Recognition of a PilT protein domain by a helical minibinder

A protein surface that mixes aromatic, aliphatic and charged side chains poses a double problem: a partner has to cover the nonpolar groups while leaving the polar ones with water or a suitable substitute. The target here, a bacterial PilT protein domain protein, presented such a surface, built mostly from helices. Its partner was an 83-residue minibinder. Every structure and binding effect described here was predicted by computation rather than measured.

Target sequence: MTEKVFIDSGIFIAYLNKRDRWHQQALYLFQEKNIQPYTSELVLSETYSWFLHQAGEEIARQFRLFVHAIPKLKILFSTVDAQVATEAMLDRHRGSKLTYVDAASLALLEAQKIQTVWSTDYHLSLTGRKIKPVK

Starting binder sequence: MSDYEKELEELKEGEKEVIKNLDKYASKEVKEKAKKIIKEVFEKLESADSKNLEFTIAFADALINNLVYFLEEEKEKKEKKKQ

In the starting model, binder helix 3 ran along the site, from E54 beside target R19 to E73 beside target K72. Between those ends, binder F55 and F59 lay against a patch that included target F51 and I59. Helix 2 flanked the target stretch from E58 to A69, and helix 1 supplied a salt bridge from E7 to target K18. A script chose the mutations, and each design was built on and compared with the best one so far, called the template.

The first design combined S27P, in a binder loop, with E54K in helix 3, and the predicted effect was negative. Position 27 had no lasting contact with the target in either form. Binder E54 had made a salt bridge with target R19, whereas lysine lay against the same arginine with a like charge, a plausible source of repulsion.

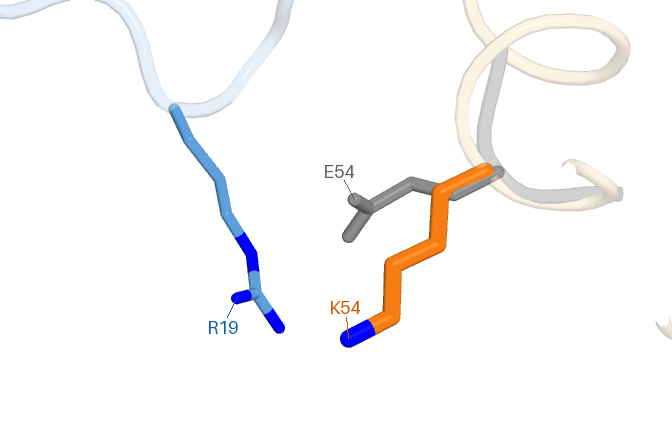
E54K beside target R19, with the old side chain in gray, the new one in orange and the target in blue. Throughout, dashed lines are the polar contacts of just the one model drawn; a bond that most other predictions lack is treated as absent in the text.

E7I with F59L was predicted to be severely damaging. In the template, binder E7 paired with target K18, and binder F59 sat among target L16, F51, I59, Q62, F63 and F66. The variant could not be placed reliably on the target. Isoleucine cannot form a salt bridge and leucine offers less surface than a phenyl ring, so either mutation could have contributed.

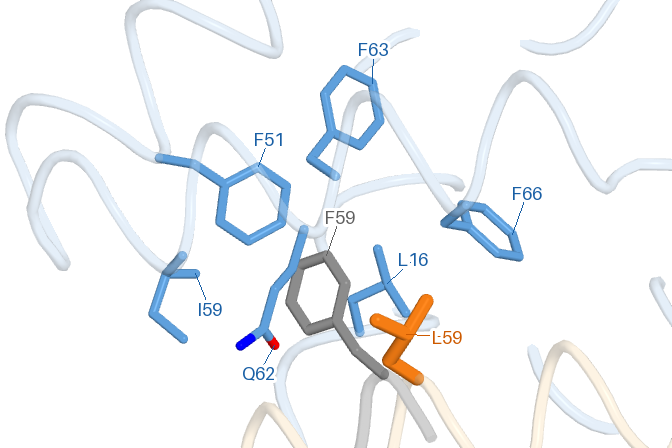
F59L among target L16, F51, I59, Q62, F63 and F66.

The helix 3 pair F59R and A62E was expected to reduce affinity sharply, and no dependable binding geometry emerged. Binder A62 had rested on target Y15 and F66, next to the pocket occupied by binder F59. Both mutations put charges against largely nonpolar surface, which probably could not repay the cost of stripping away their water.

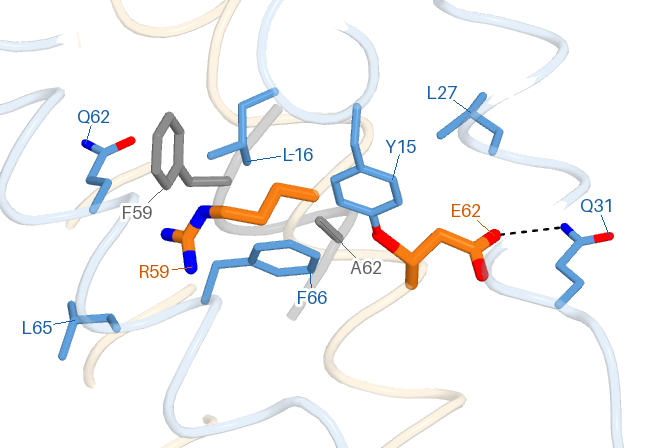
F59R and A62E with target residues including Y15, L16, Q62 and F66.

V41I in helix 2 and F55M in helix 3 were together predicted to be tolerated, but brought no gain and were not kept. Isoleucine settled against target L65, which valine had only grazed. Methionine preserved the phenylalanine's contacts with target N17, F51 and I59 and lost the one with target A55, suggesting that a long, flexible nonpolar chain could do much of the ring's work.

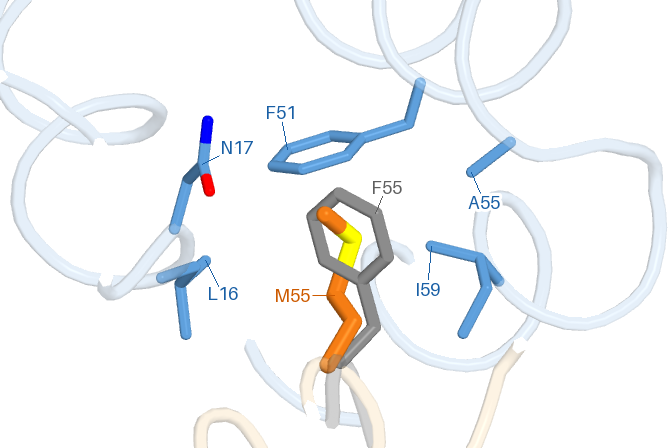
F55M with target L16, N17, F51, A55 and I59.

A design carrying I37L and K44R, both in helix 2, was inferior by the score. Leucine stayed on target L65 and A69 but no longer reached H68. Arginine kept the salt bridge to target E58 and touched target Q62, yet it also approached the positive target R61, whose salt bridge with binder E40 disappeared. That disturbance may have outweighed the new polar contacts formed by helix 3.

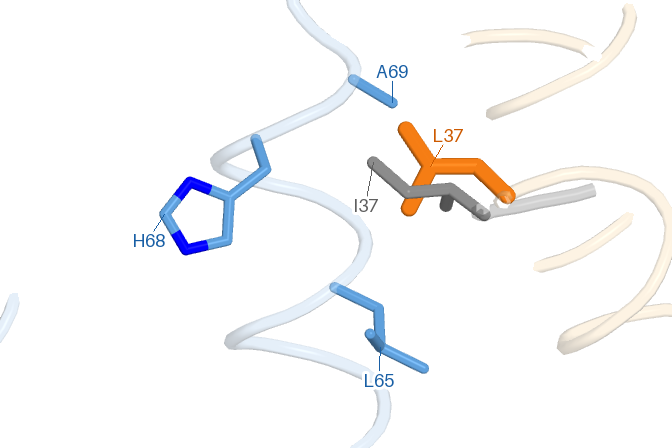
I37L beside target L65, H68 and A69.

For E54W with E76D, the predicted effect was strongly negative. Tryptophan lay against target K18 and R19 but could not replace the salt bridge to R19, and the shorter aspartate lost a marginal contact with target K33. Helix 2 also gave up contacts with target L65 and H68. Both designs that removed the acid at binder position 54 had thus suffered, although neither tested it alone.

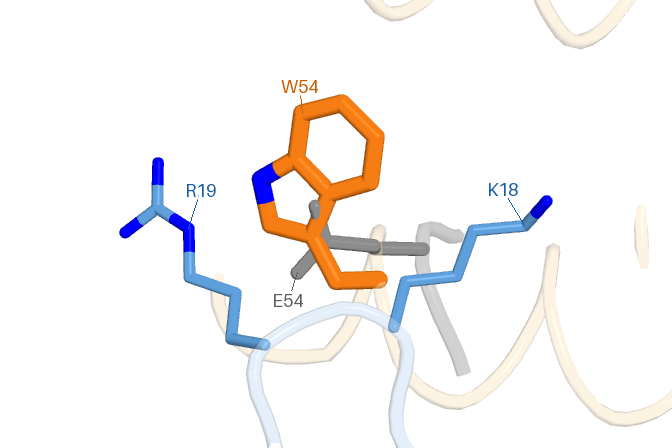
E54W beside target K18 and R19.

Combining F59E with A62L was expected to reduce affinity greatly, and the position of the binder became uncertain. Glutamate would have put a carboxylate where the phenyl ring had met target L16, F51 and F63, an unfavorable setting for a charge. Leucine added bulk near target Y15 and F66, but its share of the loss could not be separated.

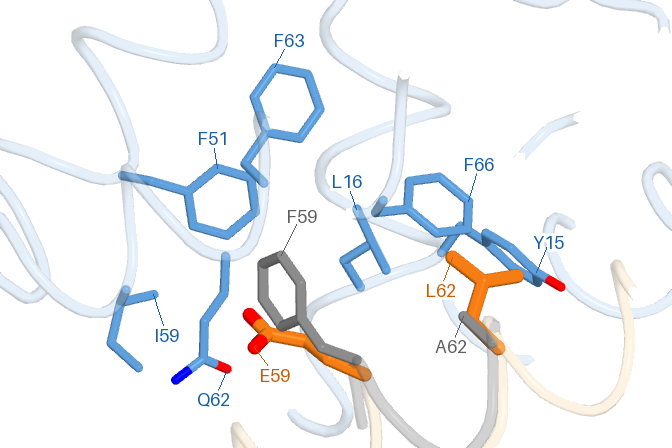
F59E and A62L overlaid on the template's pose, with target residues including Y15, L16, F51, F63 and F66.

F59H and Y69W, which exchanged two rings of helix 3, were predicted to be damaging. The smaller, more polar histidine retained target L16, F51 and Q62 but lost I59, F63 and F66. Tryptophan left the tyrosine's place on target F30 and Q31 for I35, P37, I70 and P71. Binder N65 gained hydrogen bonds, while helix 2 lost contacts. An incompletely filled pocket was one reasonable explanation.

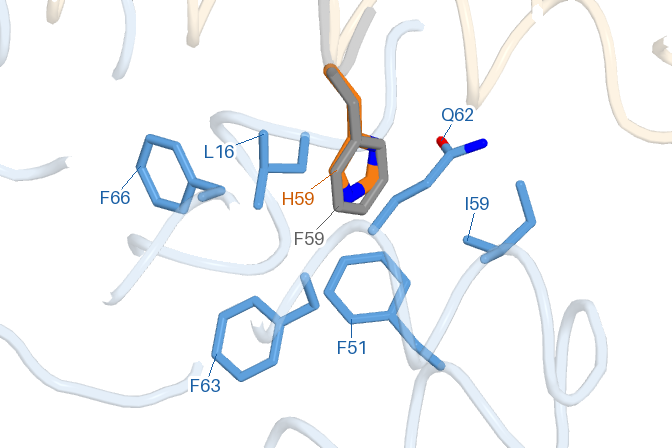
F59H among target L16, F51, I59, Q62, F63 and F66.

The design with F70K and E73Y was far inferior by the score and yielded no trustworthy model of the complex. In the template, these helix 3 residues held a target loop, binder F70 against P71 and binder E73 paired with K72. The mutations removed an acid and added a positive charge near that target lysine, which probably spoiled the match.

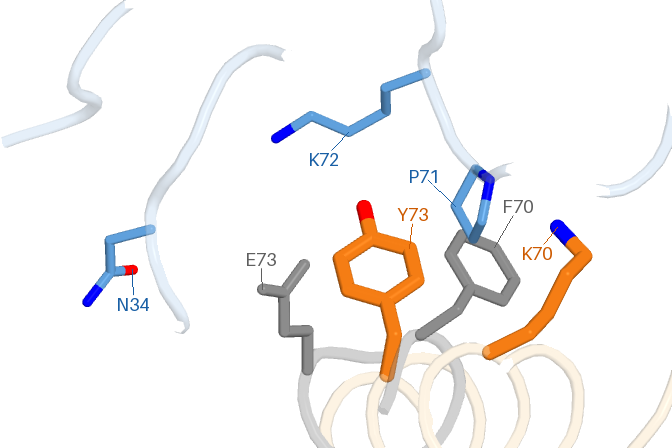
F70K and E73Y with target N34, P71 and K72.

I37T with V41F, on neighboring turns of helix 2, was predicted to be advantageous. Where valine had scarcely reached target L65, phenylalanine spread across target Q62, L65 and F66. Threonine kept the isoleucine's contacts with target L65 and A69 and gave up H68. The wider coverage by the ring seemed the likelier benefit, though the smaller neighbor may have helped. Binder K44 moved near the like charge of target R61 without cancelling the gain. This design became the template.

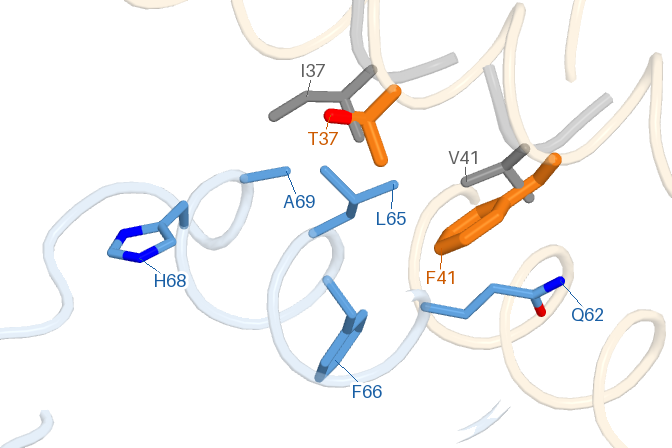
I37T and V41F with target Q62, L65, F66, H68 and A69.

When A58E and Y69H were introduced, the predicted effect was neutral, and the template stood. Glutamate lay against target K18 as alanine had, without forming a salt bridge. Histidine left target F30, touched target Q31 and K33, and hydrogen-bonded to the backbone of Q31 and E32. Such gains may have been offset elsewhere, since binder F41 lost target F66 and binder N66 lost its hydrogen bond to target Y15.

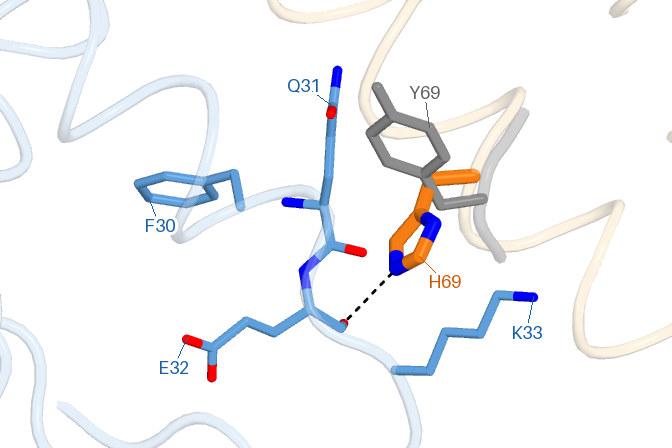
Y69H beside target F30, Q31, E32 and K33.

F55A together with F59Y was predicted to be highly damaging, and the binder found no well-defined placement. Alanine removed the ring that had covered target N17, F51, A55 and I59. Tyrosine kept a ring at binder position 59 but would have brought a hydroxyl into a mostly nonpolar pocket. Lost packing, a poorly accommodated hydroxyl or both could have been responsible.

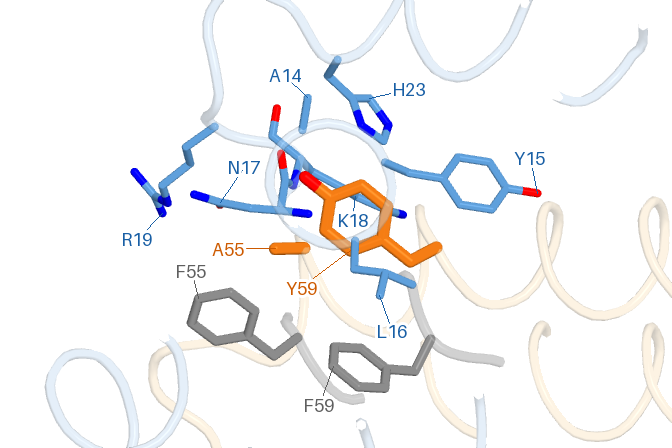
F55A and F59Y overlaid on the template's pose, with target residues including Y15, L16, N17 and K18.

Two mutations to lysine, E40K and F55K, were expected to reduce affinity substantially. No reliable arrangement of the complex was obtained, so only the old contacts offered clues. Binder E40 had paired with target R61, which a lysine would repel, and binder F55 had covered target F51 and I59, which offer little to an ammonium group.

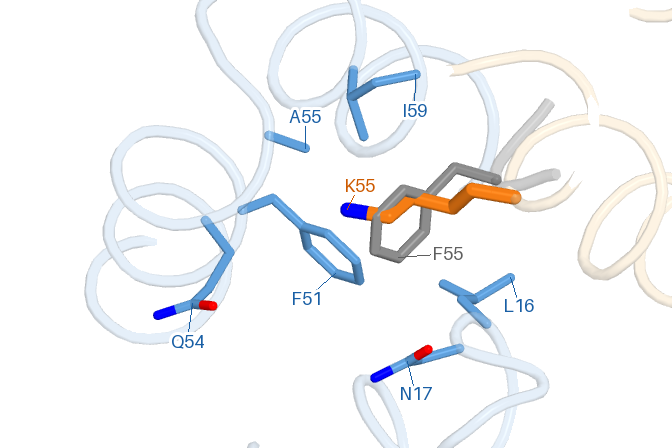
F55K overlaid on the template's pose, with target L16, N17, F51, Q54, A55 and I59.

Two mutations to glutamine in helix 3, A62Q and N66Q, were expected to enhance affinity. Binder Q62 kept the alanine's contacts with target Y15 and F66, added L16, and hydrogen-bonded to both the backbone and the side chain of Y15. Binder Q66, one methylene longer than asparagine, retained its hydrogen bond to target Y15, lay against Y15 and F30, and bonded to the F30 backbone. The amides apparently had the reach to combine packing with polar recognition, despite some lost packing on target K18 and R19. Both were carried forward in the new template.

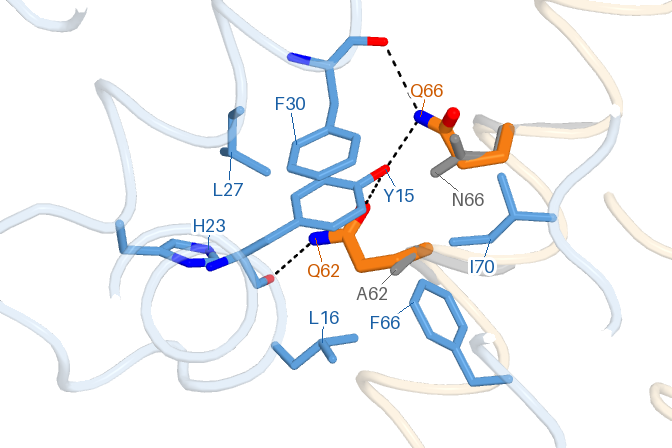
A62Q and N66Q with target residues including Y15, L16, F30 and F66.

The predicted effect of F55V with E72T was markedly negative. Short, branched valine touched only target I59, losing the phenylalanine's contacts with target N17, F51 and A55, and binder Q66 lost its bond to the target F30 backbone. Binder position 72 made no persistent contact before or after, so the shrunken side chain at position 55 was the more probable cause.

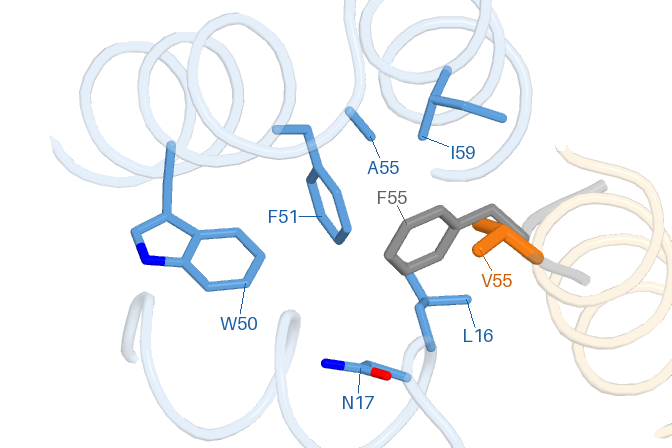
F55V with target L16, N17, W50, F51, A55 and I59.

F41Y with E72D was predicted to be tolerated, and the template was left unchanged. Tyrosine remained against target Q62 and traded the phenylalanine's packing on target L65 and F66 for hydrogen bonds to the backbone of target Q62 and F66. With binder position 72 still out of contact, the trade appeared roughly even.

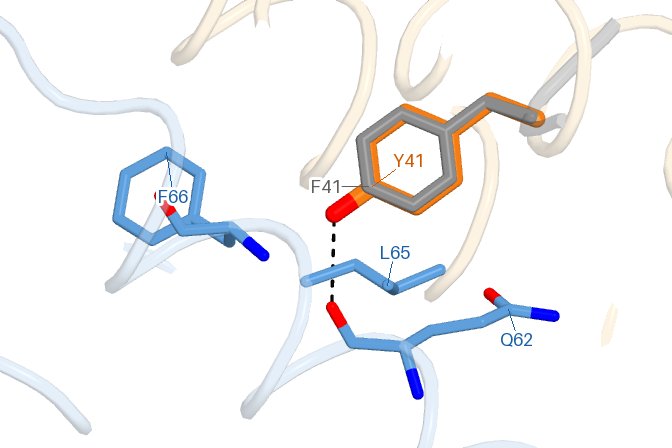
F41Y beside target Q62, L65 and F66.

Q66N and F70H gave a design that was inferior by the score. The restored asparagine still hydrogen-bonded to target Y15, but lost the glutamine's packing on Y15 and F30 and its bond to the F30 backbone. Histidine touched target P71 and K72 just as phenylalanine had. The contacts pointed to the shorter amide, although a more polar ring at binder position 70 may also have carried a cost.

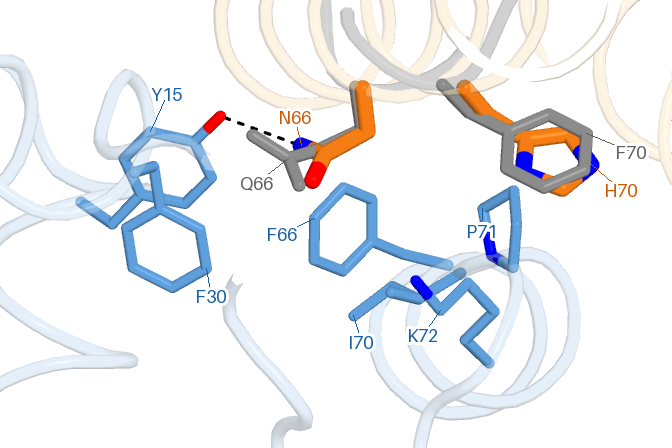
Q66N and F70H with target Y15, F30, F66, I70, P71 and K72.

Pairing F41H with L63I was expected to reduce affinity. Histidine kept only target Q62, losing L65 and F66 without the hydrogen bonds that tyrosine had gained. Isoleucine, in helix 3, met target F66 and A69 as leucine had. Binder E40 also lost its salt bridge to target R61, consistent with a less well seated helix 2.

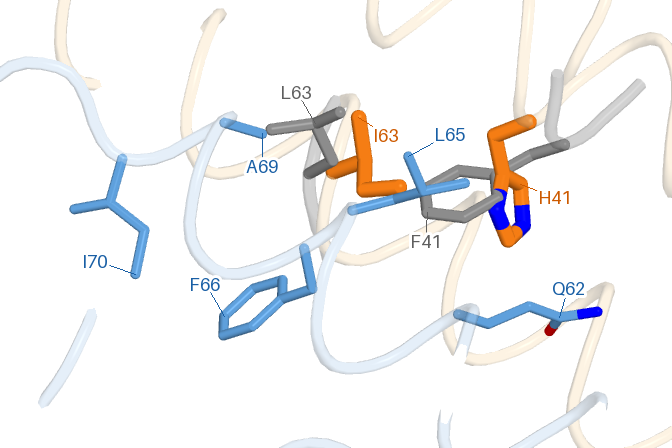
F41H and L63I with target Q62, L65, F66, A69 and I70.

F41N with E72V was predicted to be very damaging. Asparagine hydrogen-bonded to target Q62 but supplied none of the ring's packing, and binder position 72 again stayed clear of the target. Binder K33 and L63 lost target A69, and binder Q62 lost its bond to the target Y15 backbone. A new salt bridge from binder D61 to target K18 apparently could not compensate.

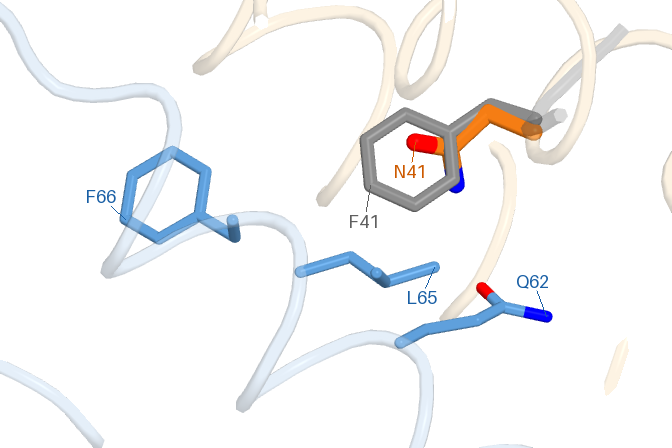
F41N beside target Q62, L65 and F66.

The best design overall was the template carrying I37T, V41F, A62Q and N66Q. It was far superior to the starting binder by the score, and its interface was modelled with confidence.

Final binder sequence: MSDYEKELEELKEGEKEVIKNLDKYASKEVKEKAKKTIKEFFEKLESADSKNLEFTIAFADQLINQLVYFLEEEKEKKEKKKQ

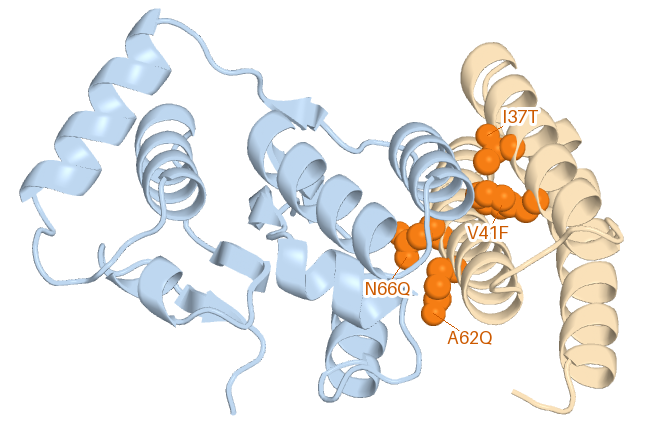
The final complex, with the target in pale blue, the binder in pale orange and the side chains that differ from the start as orange spheres.

Because mutations always came in pairs, the preference at any single position remained an inference. The predictions favored a nonpolar core on binder helix 3, with phenylalanine at position 59 in the pocket around target L16, F51 and F63, and a large nonpolar side chain, phenylalanine or methionine, at position 55. On helix 2 they favored a six-membered aromatic ring, phenylalanine or tyrosine, at position 41, accompanied by threonine at 37. Glutamines at binder positions 62 and 66 suited the region around target Y15 and F30, where they could both pack and form hydrogen bonds.

Around this core, the favored design kept complementary charges, with binder E7, E40, K44, E54 and E73 facing target K18, R61, E58, R19 and K72 respectively, and it kept binder F70 against target P71. The changes to avoid, as far as the predictions went, were replacing binder F59, putting a small or charged residue at 55, using a smaller polar residue at 41, shortening the amide at 66, and removing or reversing the acids that faced the target's basic residues.